A glutamate in a target loop stands out at this site, met by arginines and hydrogen-bonding partners from the starting nanobody. The target is a thyroglobulin type-1 domain-containing protein from Anopheles, possibly just one domain of it. Every structure here is computed, and each verdict rests on a prediction about the interface, not on a measured affinity.

Target sequence: FDRDICQPDGYYDRIQLHPTGGYRYCSDKDGAPIEDYRAPLGSRLAASMNCKCARARKLLIDSKSLEIPECCPNGNYKRLACRRGECYCVDEDGAQVSIERPEKDKQNLPCYNDGDYCPLT

Starting nanobody: QVQLQESGGGLVQAGGSLRLSCAASGSTFSIDLMGWYRQAPGKEREQVAGINEYGRPFYADSVKGRFTISRDNDTVYLQMNSLKPEDTAVYYCAARSLLGGGYGRDIRYWGQGTQVTVSS

Backbone model:
């Protein structure tokens, strides 16, 4: 019963399997699916999946935060974060790893690209 | 309320070194990012360096290789070597508390600033 895989701290794994649907999905600490963050089994999207952004997003929505991150389809953090007119690069944990720049200057960031900042297609 | 106290500023000759420190106090929550900004007269405030909760530093290109940021709990240090007259500015310590990594509540606190003056 892969849906109920738990982490060492007693919380459910961020990534669960939907066996009849043939996809992995992001789950909250109670094991419930987070929105539609998912990836087909065997896909590159599933292989890179970590659901860290989906978990953060769920926490922030439940706390009624005014600032909610936009995640990649597989629930991962996008490589670029923009907030309050400033942009910066983040790692897979969503932690800042570059100097921030005004949004109008985001092309000068090392993580800048023409895509959606989600590292797989 | 978080309070930030900078120290270590002063006057130094070009090519010299200074070490800034900043201690955070009064926090009841984790500080996820600490760093330094600077503002020269007539210029916009710019971020100089930061160090995230995983201890990974990052720097502005203008100081990379000369400045080193480090962190011990809620105290951050900036070792400034090979100082140039263009490094002259008020240096501000900053702290953020970010829920959910780089997103969530962005609580940003500022110190009062410490003057760094590099004479030619």
């Amino acid at each position: 019963f892969d849906r109920d895989i738990c982490q060492p701290d007693g919380y459910y794994d961020r990534i669960q399997l939907h066996p009849t649907g043939g996809y992995r999905y992001c789950s909250d600490k109670d094991g419930a699916p987070i929105e539609d963050y998912r990836a087909p089994l065997g896909s590159r999207l599933a292989a890179s999946m970590n659901c860290k952004c989906a978990r953060a997003r769920k926490l922030l929505i439940d706390s009624k935060s005014l600032e909610i991150p936009e995640c990649c389809p597989n629930g991962n953090y996008k490589r670029l974060a923009c907030r309050r007119g400033e942009c910066y690069c983040v790692d897979e944990d969503g932690a800042q790893v570059s100097i921030e720049r005004p949004e109008k200057d985001k092309q000068n960031l090392p993580c800048y690209n023409d895509g959606d900042y989600c590292p797989l297609t | 309320q978080v309070q930030l106290q900078e120290s270590g500023g002063g006057l130094v000759q070009a090519g010299g070194s200074l070490r800034l420190s900043c201690a955070a106090s009064g926090s009841t929550f984790s500080i996820d990012l600490m760093g330094w900004y600077r503002q020269a007269p007539g210029k916009e405030r710019e971020q100089v360096a930061g160090i995230n909760e995983y201890g990974r530093p990052f720097y502005a290109d203008s100081v990379k290789g000369r400045f080193t940021i480090s962190r011990d709990n809620d105290t951050v240090y900036l070792q400034m070597n090979s100082l140039k007259p263009e490094d002259t500015a008020v240096y501000y310590c900053a702290a953020r508390s970010l829920l959910g990594g780089g997103y969530g509540r962005d609580i940003r606190y500022w110190g009062q600033g410490t003057q760094v003056t590099v004479s030619s």

Numbering runs sequentially along each chain, not by an antibody scheme. That glutamate is target E100. Every swap is in the binder, and each step is made on the running best and compared with it.

## Step 1: Position 104

What does G104->L do in CDR3?

Result: It is expected to enhance affinity and becomes the running best. Glycine offered a backbone hydrogen bond to target R83, whereas leucine rests against target L60 and S65, plausibly covering exposed hydrophobic surface. The binder repositions: its G102 takes over the R83 bond, its Y103 reaches target E67, and its L33 meets target Q96.

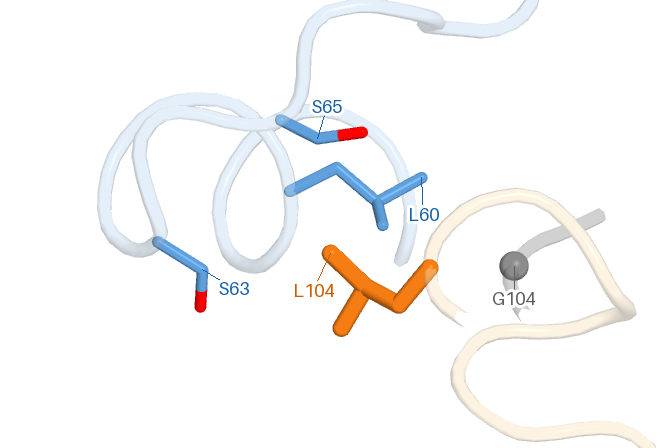
G104->L near target L60, S63 and S65, with the old side chain gray, the new one orange and target residues blue. Only one of the repeated predictions is pictured each time, with dashes for its possible hydrogen bonds; the text goes by what most predictions agree on, which may be fewer bonds.

## Step 2: Position 54

How does Y54->K fare in CDR2?

Result: By the model, this design is more likely to bind, so it is carried forward. Tyrosine lay against target D93 and A95; lysine forms salt bridges with target D91 and D93, a natural match for this acidic loop. Binder R56 gives up its own bridge to D91 and settles against target V97.

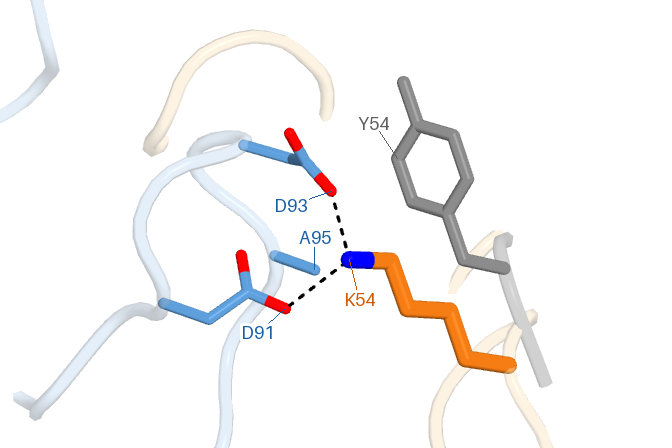
Y54->K beside target D91, D93 and A95.

## Step 3: Positions 58 and 100

What follows from F58->K in CDR2 with G100->K in CDR3?

Result: The pair is expected to reduce affinity sharply and is dropped. Binder F58 covered target Q96 through I99, while G100 grazed target Y77 and G94. The variant cannot be placed reliably on the target. Losing the aromatic cover or crowding the glycine's position could each be responsible.

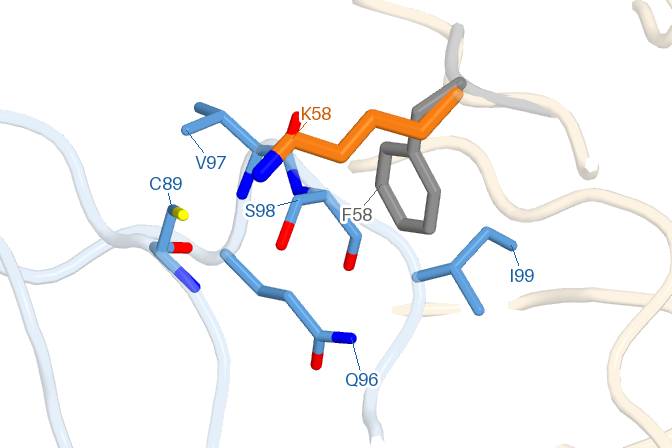
F58->K, overlaid on the earlier pose, near target Q96, V97, S98 and I99.

## Step 4: Position 103

What happens with Y103->F in CDR3?

Result: Predicted affinity is essentially unchanged, and tyrosine stays. Both rings lie against target E67, I68, P69 and R83, suggesting that the hydroxyl adds little.

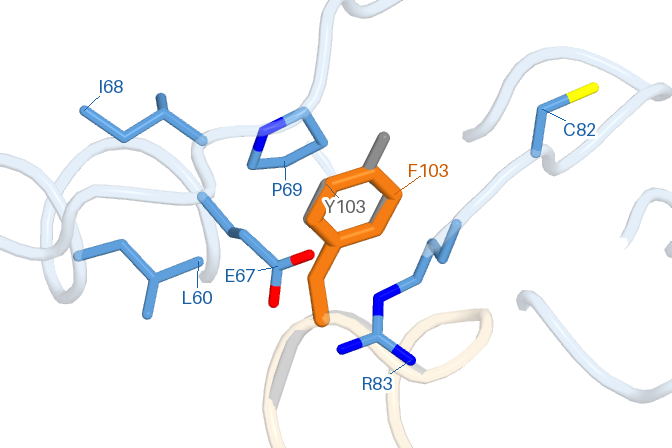
Y103->F among target E67, I68, P69 and R83.

## Step 5: Position 104

How does L104->W compare in CDR3?

Result: The model finds binding about equally likely, so leucine remains. Leucine now sits against target A56 and L60. Tryptophan keeps L60 and spreads onto target E67, I68, P69, A81 and R83. As the binder moves, however, its Y103 leaves E67 and I68 and its G102 loses the R83 bond, so gains and losses may cancel.

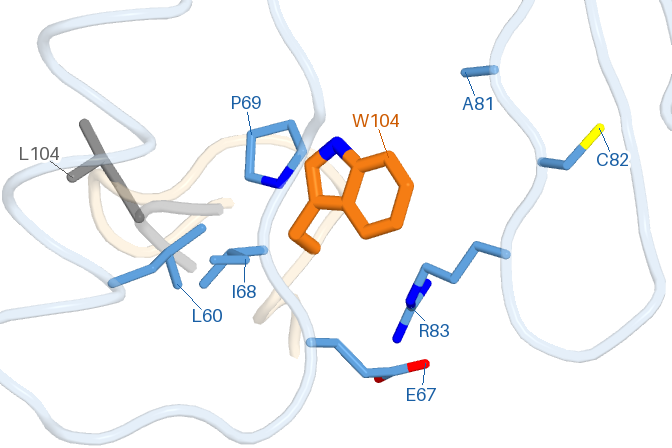
L104->W among target L60, I68, P69, A81 and R83.

## Step 6: Positions 102 and 106

What do G102->P and D106->E do together in CDR3?

Result: Little change in affinity is expected, and neither is kept. Proline preserves glycine's backbone bond to target R83 and adds contact with target Y77 and G94. The longer acid at 106 bridges to target R84 instead of R83. Meanwhile binder R96 loses its salt bridge to target E100 but escapes R83's like charge.

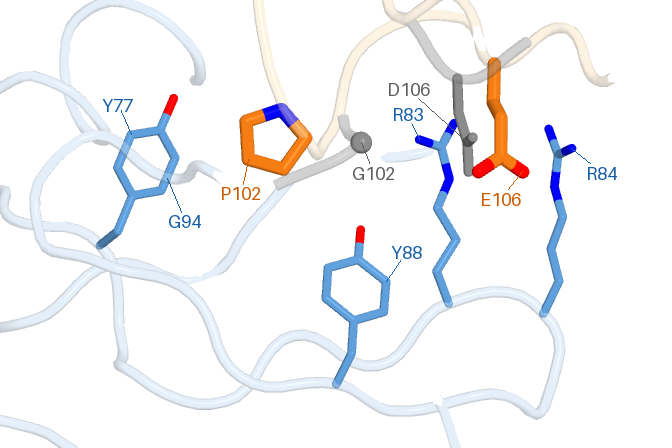
G102->P and D106->E near target Y77, R83, R84 and G94.

## Step 7: Position 52

Where does N52->V in CDR2 lead?

Result: The design is about as likely to bind, by the model, and asparagine stays. Its hydrogen bond to the backbone of target Q96 gives way to a glancing contact from valine, and binder K54 loses its salt bridges. The contacts do not explain why these losses cost so little.

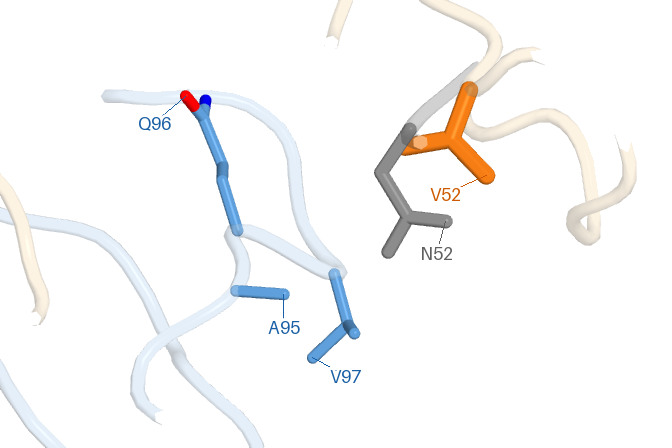
N52->V beside target A95, Q96 and V97.

## Step 8: Position 53

What comes of E53->D in CDR2?

Result: Expected affinity holds level, and the swap is set aside. Glutamate only brushes target A95, and the shorter aspartate makes no consistent contact.

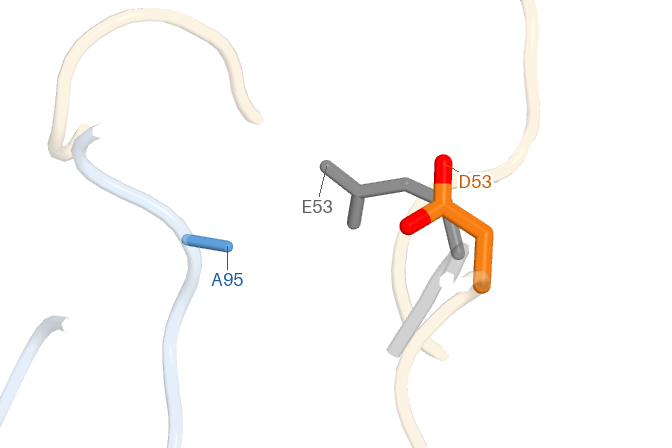
E53->D near target A95.

## Step 9: Position 53

What comes of E53->L at the same CDR2 position?

Result: Predicted affinity stays about the same, as does the running best. Leucine loses the light touch on target A95 and finds no lasting partner. This position seems peripheral, charged or not.

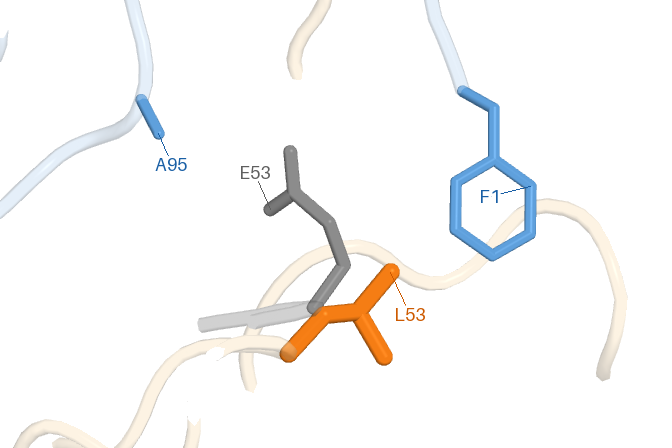
E53->L with target F1 and A95.

## Step 10: Positions 52 and 106

How do N52->Y in CDR2 and D106->L in CDR3 fare together?

Result: The model makes this variant far less likely to bind, and it is discarded. Tyrosine retains the bond to target Q96's backbone and leans on target A95 and Q96. Leucine touches target R83 but cannot replace aspartate's salt bridge. The binder shifts, and its K54 bridges break. Those also broke in step 7 at little cost, so bulk at 52 or lost charge at 106 may matter more; neither is isolated.

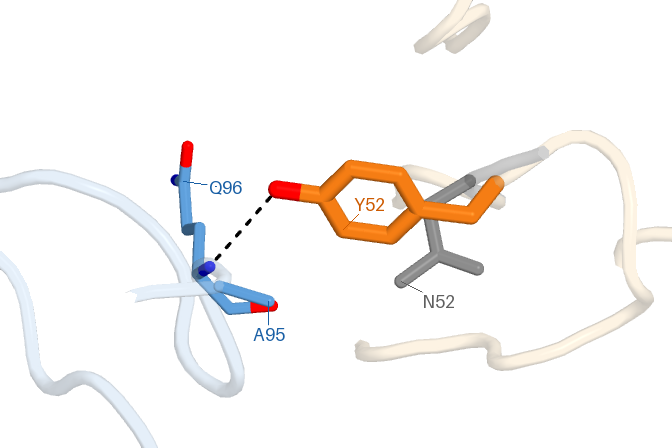
N52->Y beside target A95 and Q96.

## Step 11: Positions 98 and 104

What is the effect of L98->P with L104->Y in CDR3?

Result: No real change in affinity is predicted, so both leucines stay. Proline gives up leucine's contact with target Q96. Tyrosine leaves target A56 but keeps L60 and, in an altered pose, its backbone bonds to target R83 in place of binder G102.

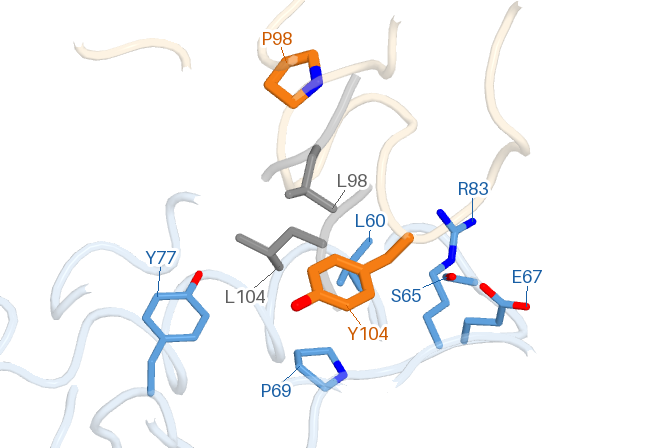
L104->Y and L98->P, with target L60, P69, Y77 and R83.

## Step 12: Position 59

What does Y59->W do in CDR2?

Result: Binding looks neither more nor less likely to the model, and tyrosine is retained. Either ring merely skims target I99, so the extra bulk apparently goes unused.

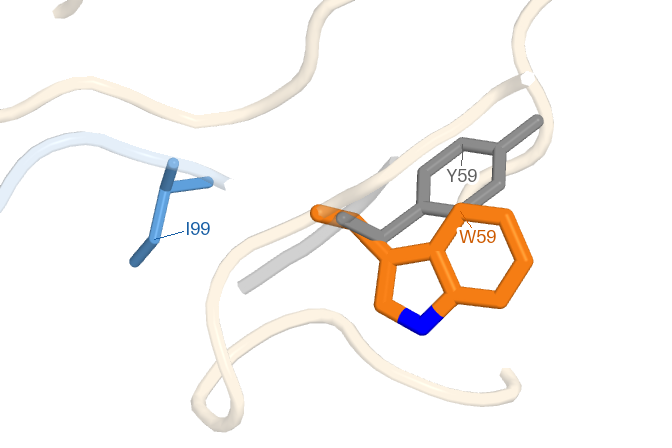
Y59->W near target I99.

## Step 13: Positions 33 and 97

What follows from L33->I in CDR1 with S97->N in CDR3?

Result: Together they are expected to enhance affinity, and both enter the running best. Leucine had only marginal contact with target Q96, while isoleucine nestles against it. Neither serine nor asparagine at 97 holds a target contact. A closer fit at 33 or an indirect effect on CDR3 could contribute, but the swaps are not tested separately.

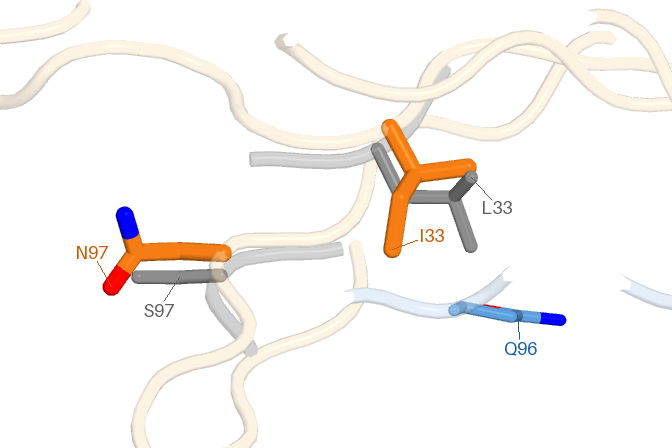
L33->I and S97->N, with target Q96.

## Step 14: Position 54

How does K54->Y compare in CDR2?

Result: This swap is expected to reduce affinity, so lysine stays. The salt bridges to target D91 and D93 give way to ring contacts with D93 and A95. Binder I33 also leaves target Q96, and binder R96 and G101 leave target Y88. Together with step 2, this suggests that the acidic loop prefers a positive partner.

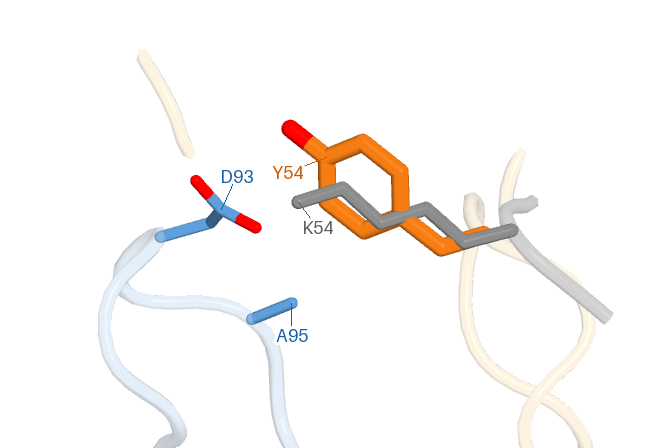
K54->Y beside target D93 and A95.

## Step 15: Position 103

What happens with Y103->E in CDR3?

Result: By the model, binding becomes less likely, and the swap is dropped. The ring's contacts with target E67, I68, P69 and R83 vanish, and glutamate only grazes target L60. The binder moves, losing backbone bonds from its G101 and G102. Since phenylalanine was tolerated, the ring probably matters, and an acid may also be unwelcome near E67.

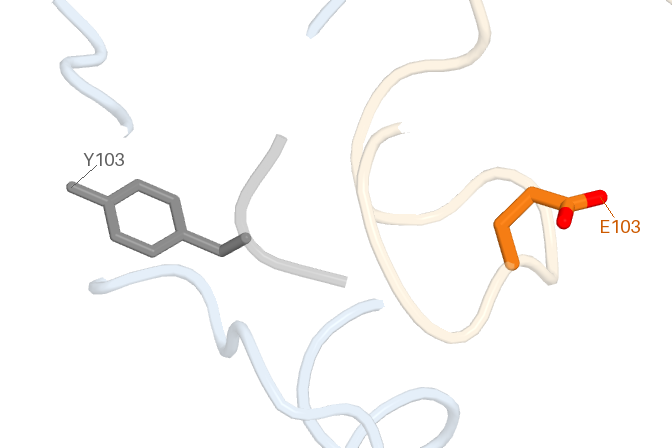
Y103->E, with no target residue close enough to draw.

## Step 16: Position 96

Where does R96->V in CDR3 lead?

Result: Reduced affinity is expected, and arginine is kept. It lay against target Y88, hydrogen-bonded to target Q96 and bridged to target E100, despite the nearby positive charge of target R83. Valine sustains none of this. The binder reorients, and its G101 loses backbone bonds to target Y88 and G94. Arginine's reach and polar tip probably help seat CDR3.

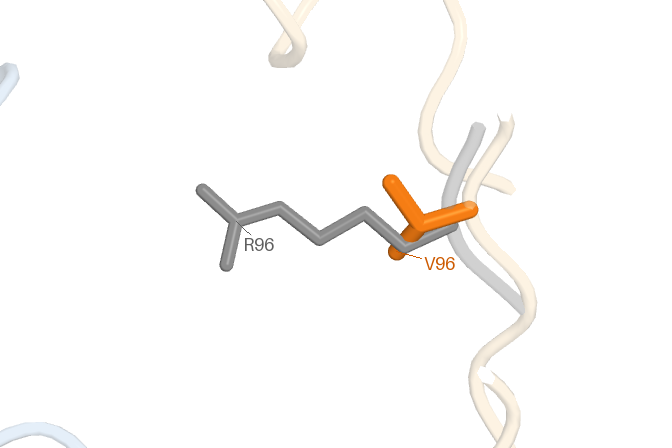
R96->V, with no target residue close enough to draw.

## The overall best

The design from step 13 carries L33->I, Y54->K, S97->N and G104->L. Its modelled interface is confident, and it is predicted to be far more likely to bind than the start.

Final nanobody: QVQLQESGGGLVQAGGSLRLSCAASGSTFSIDIMGWYRQAPGKEREQVAGINEKGRPFYADSVKGRFTISRDNDTVYLQMNSLKPEDTAVYYCAARNLLGGGYLRDIRYWGQGTQVTVSS

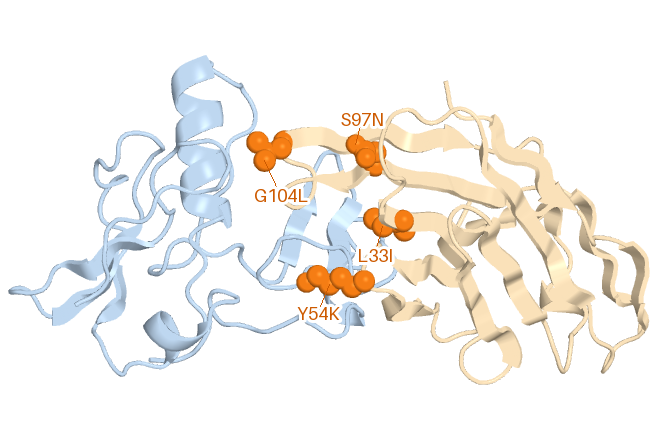
The final complex, with the target pale blue, the binder pale orange and side chains that differ from the start as orange spheres.

## What this target wants

The predictions favor positive charge facing the target's acids: binder K54 at D91 and D93, and binder R96 at E100. Binder Y37, Q47 and R108 also meet E100, though they are never varied.

They favor an aromatic ring at binder 103, against target I68 and P69, and a hydrophobic side chain at 104, against target L60. Leucine is enough there, and larger rings bring no evident gain. Binder F58 over target Q96 through I99, D106 opposite target R83, and I33 with N97 are worth keeping, although their evidence comes only from paired swaps. The backbone bonds of binder G101 and G102 appear to help hold CDR3 in place, while positions 53 and 59 offer little in the swaps tried.

The predictions argue against tyrosine at binder 54, valine at 96 and glutamate at 103, and most strongly against the pairs F58->K with G100->K and N52->Y with D106->L.